# Minibinder substitutions at a ferredoxin surface

The target was a ferredoxin from Aerococcaceae, a member of a family of small iron-sulfur electron carriers.

Target sequence: MKFFVKTEKCIACGRCYLNYPDIFDSTDEGIAFVKETANEKDHTASRNVVYECPTRAIQMVEPDAQV

Starting binder, 94 residues: SKFHKSKKYKKIVKIFKKFYKKLVKNAKDKKKVEKAAEEFLKELRKEIEKAGLKDIDMDDIEKQIREKAEKGSFRELLETIFDLHIKIYFAIFN

Structure prediction before any mutation:
């Protein structure tokens, strides 16, 4: 399970990277991105970020063709 | 268009990011949080007035933020700030 940020939808509100700093960080302009070091272990509370994002810029994606 | 309107919003975002950094750094120090809130509100009011956002009730916003900073409820303060940020975004772009 992996997060993806549609940066064009991000409004730089800060909610994701302030609530889940282990997963998200921000650019100097405040646009959210998923950290390269993000550990997305089974965190039920972090899944709520999909609904908490005011513009629905964040998606959870299951790796489909994982080999 | 989002790049056409970004200058006003970028200034506001910088004010919010500055406050977020102080909140995270000083979360357990109520006096420093209150001081950071006063600086934030002063800067934000100036930019809201410059942007002509008359539908944003800054007096009510200041009351809410001061109350939550004084109460020491870090989570409630953050949620108030996030909701304010969202309100300002839609006031500018909608």
């Amino acid at each position: 399970m992996k997060f993806f940020v549609k940066t064009e939808k991000c409004i730089a509100c800060g909610r994701c990277y302030l609530n889940y700093p282990d997963i998200f960080d921000s650019t100097d302009e405040g646009i959210a991105f998923v950290k390269e070091t993000a550990n997305e272990k089974d965190h039920t509370a972090s899944r709520n970020v999909v609904y908490e994002c005011p513009t629905r810029a964040i998606q959870m994606v299951e790796p489909d063709a994982q080999v | 268009s989002k790049f056409h309107k970004s200058k006003k919003y970028k200034k506001i975002v910088k004010i919010f990011k500055k406050f977020y950094k102080k909140l995270v750094k000083n979360a357990k120090d109520k006096k420093k949080v209150e001081k950071a809130a006063e600086e934030f509100l002063k800067e934000l009011r100036k930019e809201i007035e410059k942007a002509g956002l008359k539908d944003i009730d800054m007096d009510d916003i200041e009351k809410q933020i001061r109350e939550k900073a004084e109460k020491g409820s870090f989570r409630e303060l953050l949620e108030t700030i996030f909701d304010l940020h969202i309100k300002i975004y839609f006031a500018i772009f909608n």

The site centered on the target's loop from Cys10 to Gly14 and the following helix, which carries Arg15, Tyr17, Leu18 and Asn19. Nearby lay Glu8, the stretch from Glu29 to Ile31, and Pro54 and Thr55. The starting binder met this surface with its helices 1 and 4. All structures and binding effects described here were computed, and only experiments could confirm them.

## The helices around the target's Cys13

The first design changed tyrosine 20 to aspartate, in binder helix 1, and was predicted to be beneficial. The tyrosine had lain against the target's Cys13 and Leu18 and hydrogen bonded to the Cys13 backbone, whereas aspartate kept only the Leu18 contact. Binder Lys17 left the target's Ser26 and Thr27 to hydrogen bond with Tyr17 and the backbone of Ala12 and Cys13, while binder His85 lost its bond to Ala12. Removing the ring may have let helix 1 settle better against the loop. This became the running best.

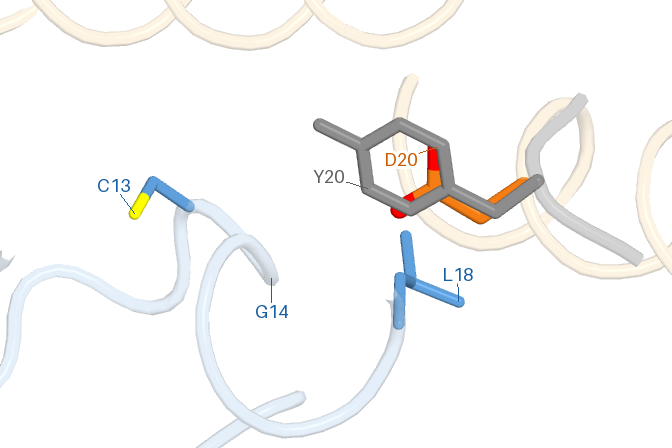
Tyrosine 20 to aspartate near target Cys13, Gly14 and Leu18, with the old side chain gray, the new one orange and target residues blue. Only one of the repeated predictions is pictured each time, with dashes for its possible hydrogen bonds; the description keeps to bonds found in a majority of the models.

Changing histidine 85 to glutamine, in helix 4, was predicted to be neutral. Both side chains rested on the target's Cys13, and the backbone hydrogen bond moved from Ile11 to Ala12. Binder Ser1 also picked up the target's Glu8 and Lys9. Glutamine can donate a hydrogen bond much as histidine does, which probably explained the even trade. Histidine stayed.

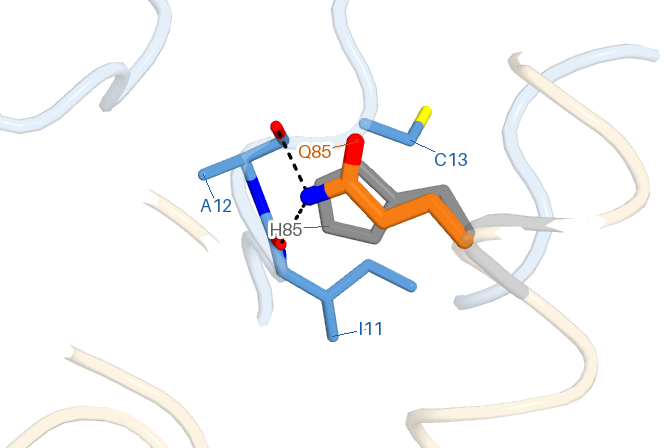
Histidine 85 to glutamine beside target Ile11, Ala12 and Cys13.

Aspartate 20 to phenylalanine was predicted to be strongly deleterious and was discarded. The ring restored contact with the target's Cys13, and binder Phe3 reached Ile11, but binder Lys17 lost its bonds to target Ala12, Cys13 and Tyr17. Since tyrosine had also fared worse than aspartate, an aromatic ring here seemed to crowd the loop.

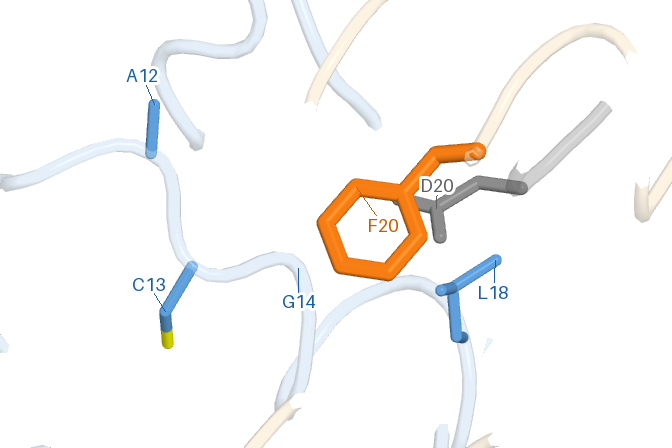
Aspartate 20 to phenylalanine near target Ala12, Cys13, Gly14 and Leu18.

The next design combined tyrosine 9 to serine with phenylalanine 82 to tyrosine, and the predicted effect was severely deleterious. In helix 1, Tyr9 had hydrogen bonded to the target's Ile11 backbone, while Phe82 in helix 4 had covered Gly14, Arg15 and Leu18. The new complex could not be modelled reliably. Serine may have been too short, or the added hydroxyl hard to bury, but the effects could not be separated. Neither was kept.

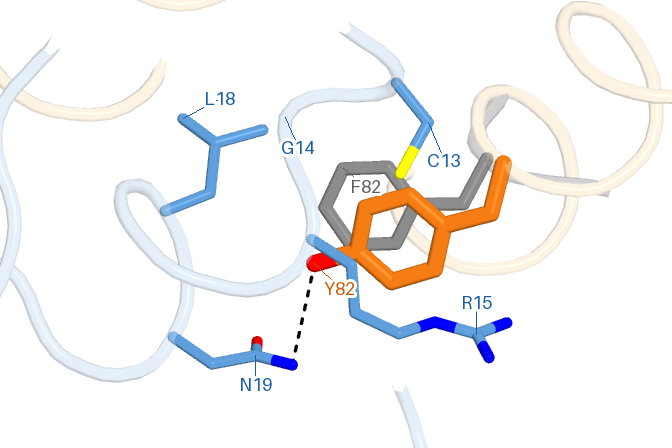
Phenylalanine 82 to tyrosine, shown with target Gly14, Arg15 and Leu18.

For lysine 17 to leucine, in helix 1, the prediction was neutral. Leucine gave up the hydrogen bonds to target Ala12, Cys13 and Tyr17, kept the Gly30 contact and added Glu29, while binder Phe3 gained Ile11. Nonpolar contact apparently compensated, suggesting that the lysine's bonds alone did not explain the results at position 20. The running best was unchanged.

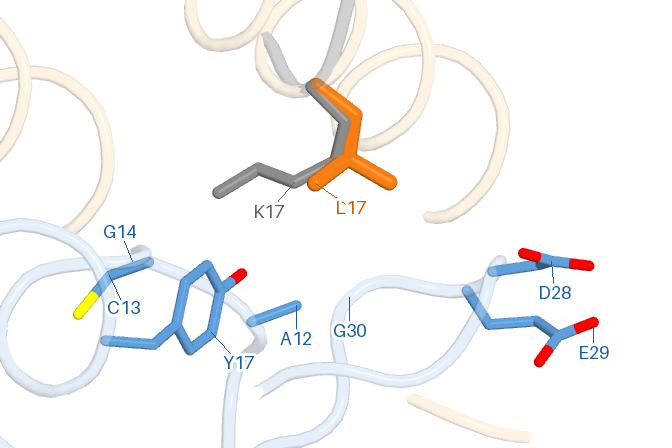
Lysine 17 to leucine among target Ala12, Cys13, Tyr17, Glu29 and Gly30.

## The binder's ends and the flanks of the loop

Lysine 2 to asparagine together with isoleucine 86 to threonine was predicted to be beneficial. Position 2, in the binder's N-terminal loop, had no lasting contact with the target before or after. In helix 4, threonine sat against the target's Pro54 just as isoleucine had, offering a smaller, more polar side chain with the same branching. The contacts did not explain the gain or show which substitution produced it. Both entered the running best.

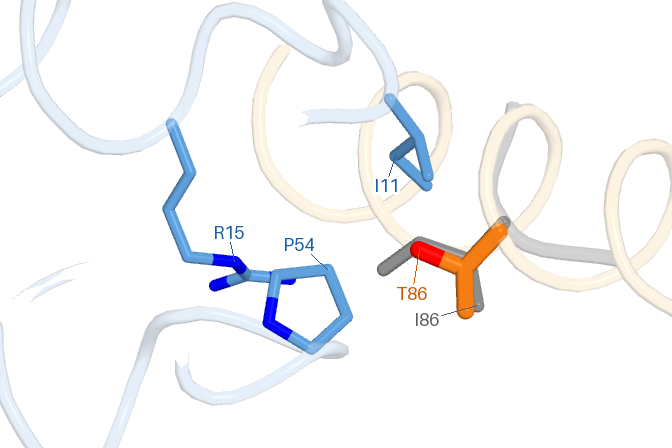
Isoleucine 86 to threonine with target Ile11, Arg15 and Pro54.

Phenylalanine 3 to alanine, paired with histidine 4 to methionine, had a beneficial predicted effect. Alanine gave up the ring's contacts with target Ala12 and Ile31, and methionine only grazed Glu29 and Ile31, much as histidine had grazed Thr7 and Ile31. The gains appeared elsewhere in the binder: Ser1 settled on target Ile31, Asn2 formed a backbone-to-backbone hydrogen bond with Glu8, and Tyr9 leaned on Ile11. The pair may have let the N-terminal loop lie closer to the target, and both were carried forward.

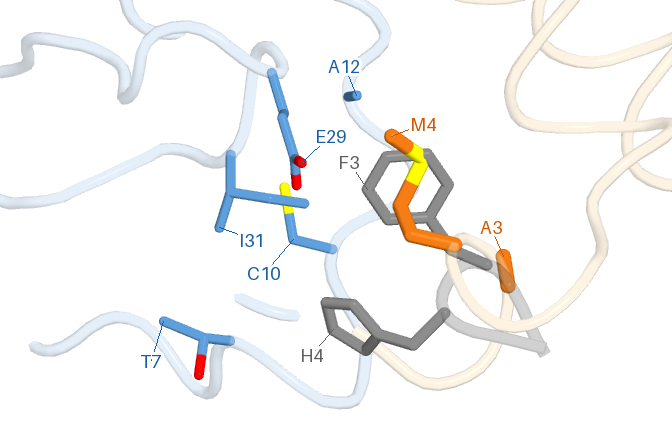
Phenylalanine 3 to alanine and histidine 4 to methionine near target Thr7, Ala12, Glu29 and Ile31.

Lysine 17 to leucine and histidine 85 to glutamine, made together, were predicted to be strongly deleterious. Leucine retained only a glancing contact with the target's Cys13. Glutamine touched Ile11 and Cys13 but hydrogen bonded to Arg15 instead of the loop backbone, and binder Ser1 and Asn2 lost their hold on Cys10, Ile31 and Glu8. Each substitution had been tolerated alone in an earlier running best, so losing backbone anchors from both helices at once may have let the binder slip. The pair was dropped.

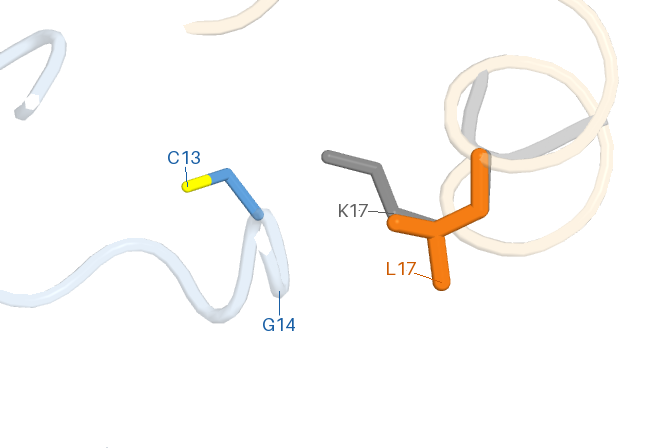
Lysine 17 to leucine near target Cys13 and Gly14, with the old binder superimposed on the new pose.

At the binder's C-terminus, asparagine 94 to glutamine was predicted to be neutral. Neither amide engaged the target consistently, so a slightly longer side chain presumably had little to influence. Asparagine remained.

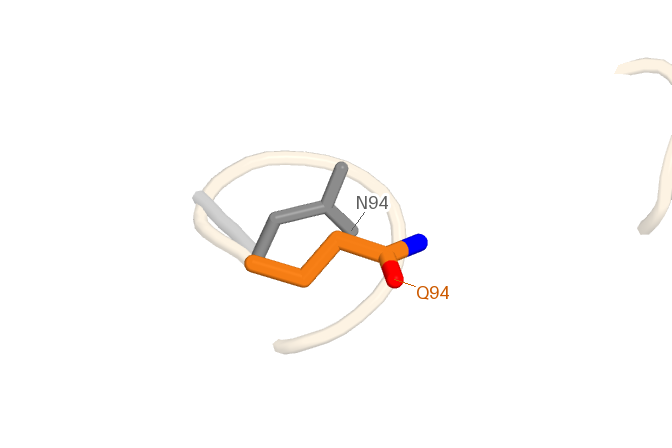
Asparagine 94 to glutamine, with no target residue near enough to be drawn.

## Helix 1 and the target's Glu29 loop

A deleterious effect was predicted for valine 13 to tryptophan. Valine had only brushed the target's Ile11, Ala12 and Glu29, while tryptophan pressed on Ala12 and Glu29 and hydrogen bonded to the Ala12 backbone. Binder Ala3 and Met4 also gained contacts with Ile11 and Ala12. However, binder Lys17, a helical turn away, traded its bonds to target Ala12, Cys13 and Tyr17 for the Asp28 backbone. The bulky indole probably disturbed the fit of helix 1, and valine was retained.

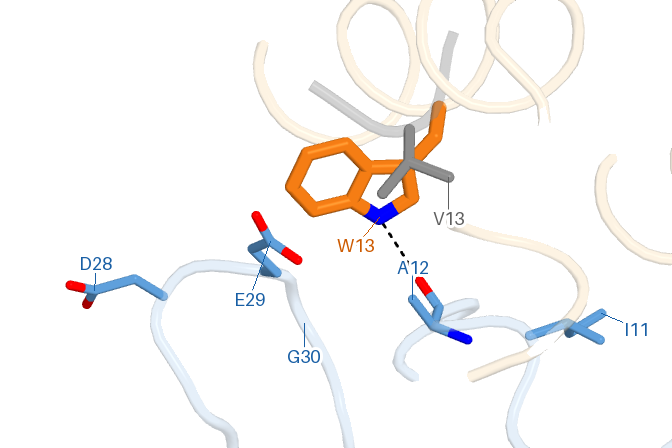
Valine 13 to tryptophan beside target Ile11, Ala12 and Glu29.

Combining lysine 17 to leucine with threonine 80 to isoleucine gave a neutral prediction. Leucine again exchanged the lysine's hydrogen bonds for contact with the target's Glu29 and Gly30. Position 80, although on helix 4, did not engage the target with either side chain, so its added hydrophobicity probably went unused. Neither substitution was adopted.

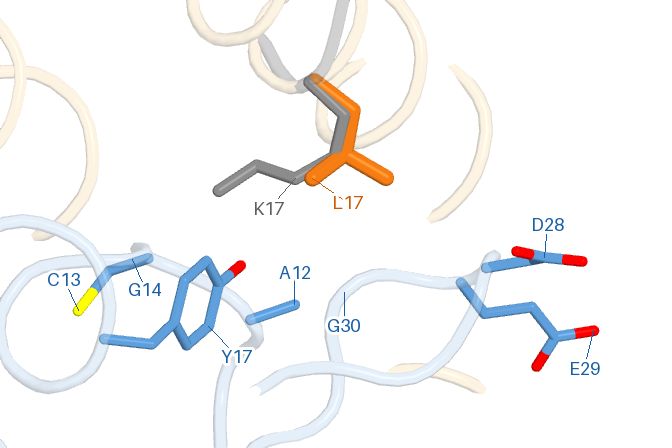
Lysine 17 to leucine, from the design with isoleucine 80, near target Cys13, Tyr17, Glu29 and Gly30.

Lysine 17 to leucine with serine 73 to methionine was likewise predicted to be neutral. The leucine moved off the target's Cys13 loop and rested on Glu29 and Gly30, while position 73, in a binder loop, stayed out of the interface. The running best stood.

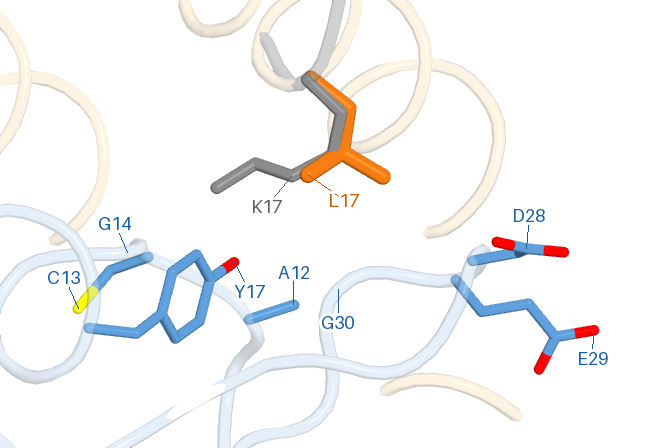
Lysine 17 to leucine, from the design with methionine 73, near target Ala12, Cys13, Glu29 and Gly30.

Valine 13 to glutamine plus leucine 78 to tyrosine was predicted to be highly deleterious. Both original residues had made only light contact, Val13 with the target's Ile11, Ala12 and Glu29, and Leu78, in helix 4, with Leu18. No trustworthy binding arrangement emerged for the variant. Larger, more polar side chains may have crowded the interface or upset the binder's own packing, though neither could be singled out. Both were discarded.

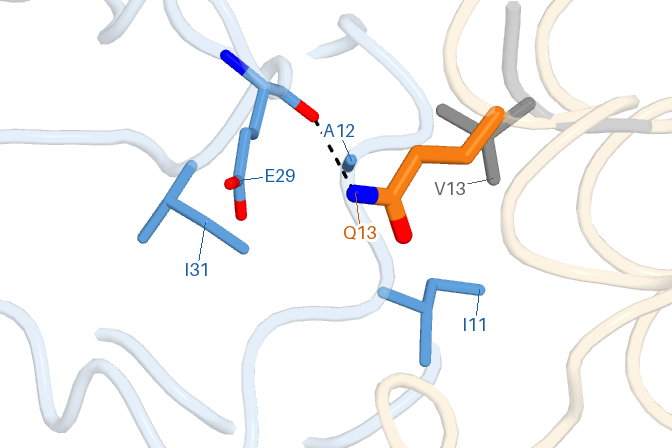
Valine 13 to glutamine with target Ile11, Ala12, Glu29 and Ile31.

Made alone in the current running best, lysine 17 to leucine was predicted to be neutral. Contact with the target's Glu29 and Gly30 again replaced the hydrogen bonds. The large loss seen alongside glutamine 85 therefore could not be assigned to leucine alone. Lysine was kept.

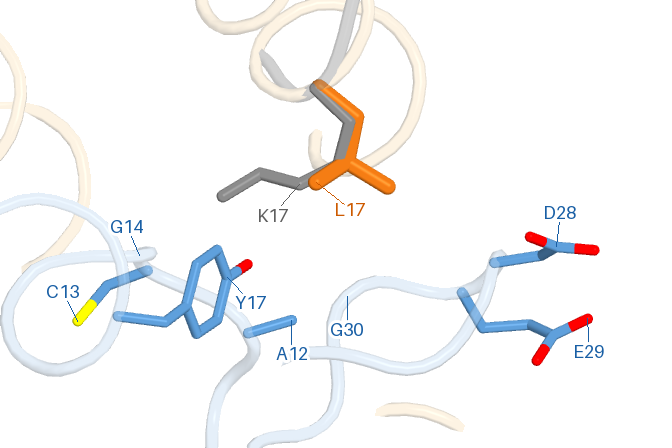
Lysine 17 to leucine as a single substitution, among target Ala12, Cys13, Tyr17, Glu29 and Gly30.

## Helix 4 and the N-terminal loop

The predicted effect of serine 1 to proline with glutamate 79 to leucine was strongly deleterious. Serine had hydrogen bonded to the target's Cys10 backbone and touched Ile31, but proline only skimmed Glu8, and binder Asn2 lost its backbone bond there. Leucine could not replace the glutamate's salt bridge to target Arg15. Binder Lys17 also left Gly30. New hydrogen bonds to Arg15 from binder Thr86 and the Phe82 backbone, and a Met4 contact with Ala12, evidently did not compensate. Either substitution could have been responsible, and neither was kept.

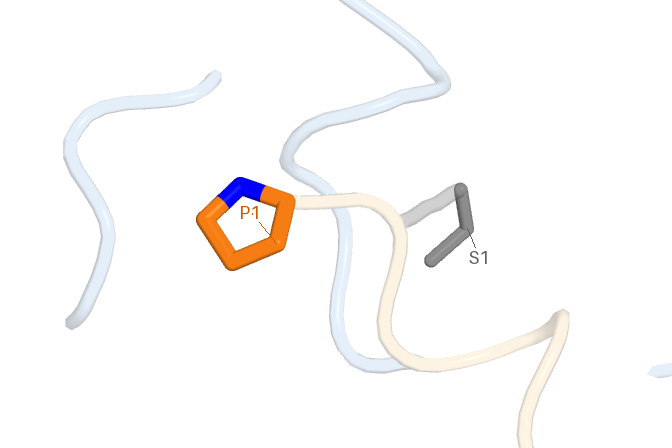
Serine 1 to proline, with the old binder overlaid on the new pose and no target residue close enough to show.

Tyrosine 89 to phenylalanine and phenylalanine 90 to methionine, both in helix 4, were together predicted to be neutral. The ring at 89 still lay against the target's Ile11 and Thr55, suggesting that the hydroxyl mattered little. Methionine lost only a faint contact with Pro54. The running best did not change.

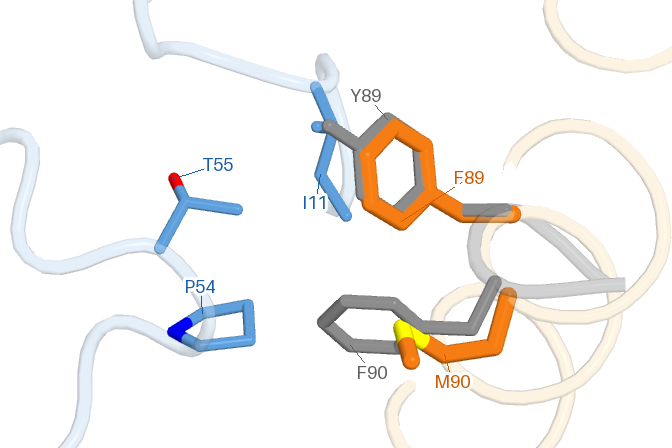
Tyrosine 89 to phenylalanine and phenylalanine 90 to methionine near target Ile11, Pro54 and Thr55.

## The whole interface

Best design overall: SNAMKSKKYKKIVKIFKKFDKKLVKNAKDKKKVEKAAEEFLKELRKEIEKAGLKDIDMDDIEKQIREKAEKGSFRELLETIFDLHTKIYFAIFN

This binder carried Asn2, Ala3, Met4, Asp20 and Thr86. It was predicted to bind far better than the starting design, with a confidently modelled interface.

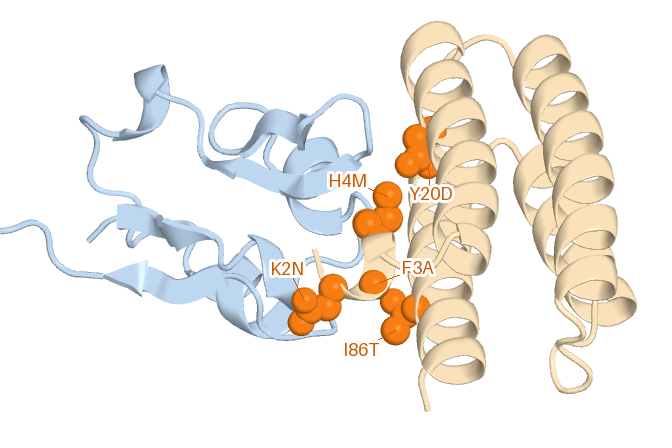
The final complex, with the target pale blue, the binder pale orange and the side chains that differ from the start as orange spheres.

The predictions favored a binder that offered hydrogen bond donors to the backbone of the target's Cys10 to Cys13 loop, here Ser1, Tyr9, Lys17 and His85. Position 17 also accepted leucine while His85 remained. The N-terminal loop did best with Ala3 and Met4, which accompanied backbone pairing between binder Asn2 and target Glu8.

Around the loop, the favored design placed acidic Glu79 and Asp83 against the target's Arg15, Arg75 against Asn19, and Lys10 against Glu29. Binder Phe82 covered target Gly14, Arg15 and Leu18, a tyrosine or phenylalanine ring at 89 covered Ile11 and Thr55, and Thr86 met Pro54. Several of these positions were never varied alone, so their individual importance remained uncertain.

The predictions also favored compact side chains at binder positions 13 and 20, namely valine and aspartate. They argued against large rings there, against removing the backbone bonds from 17 and 85 together, and against the paired substitutions tried at 9 and 82, 13 and 78, and 1 and 79.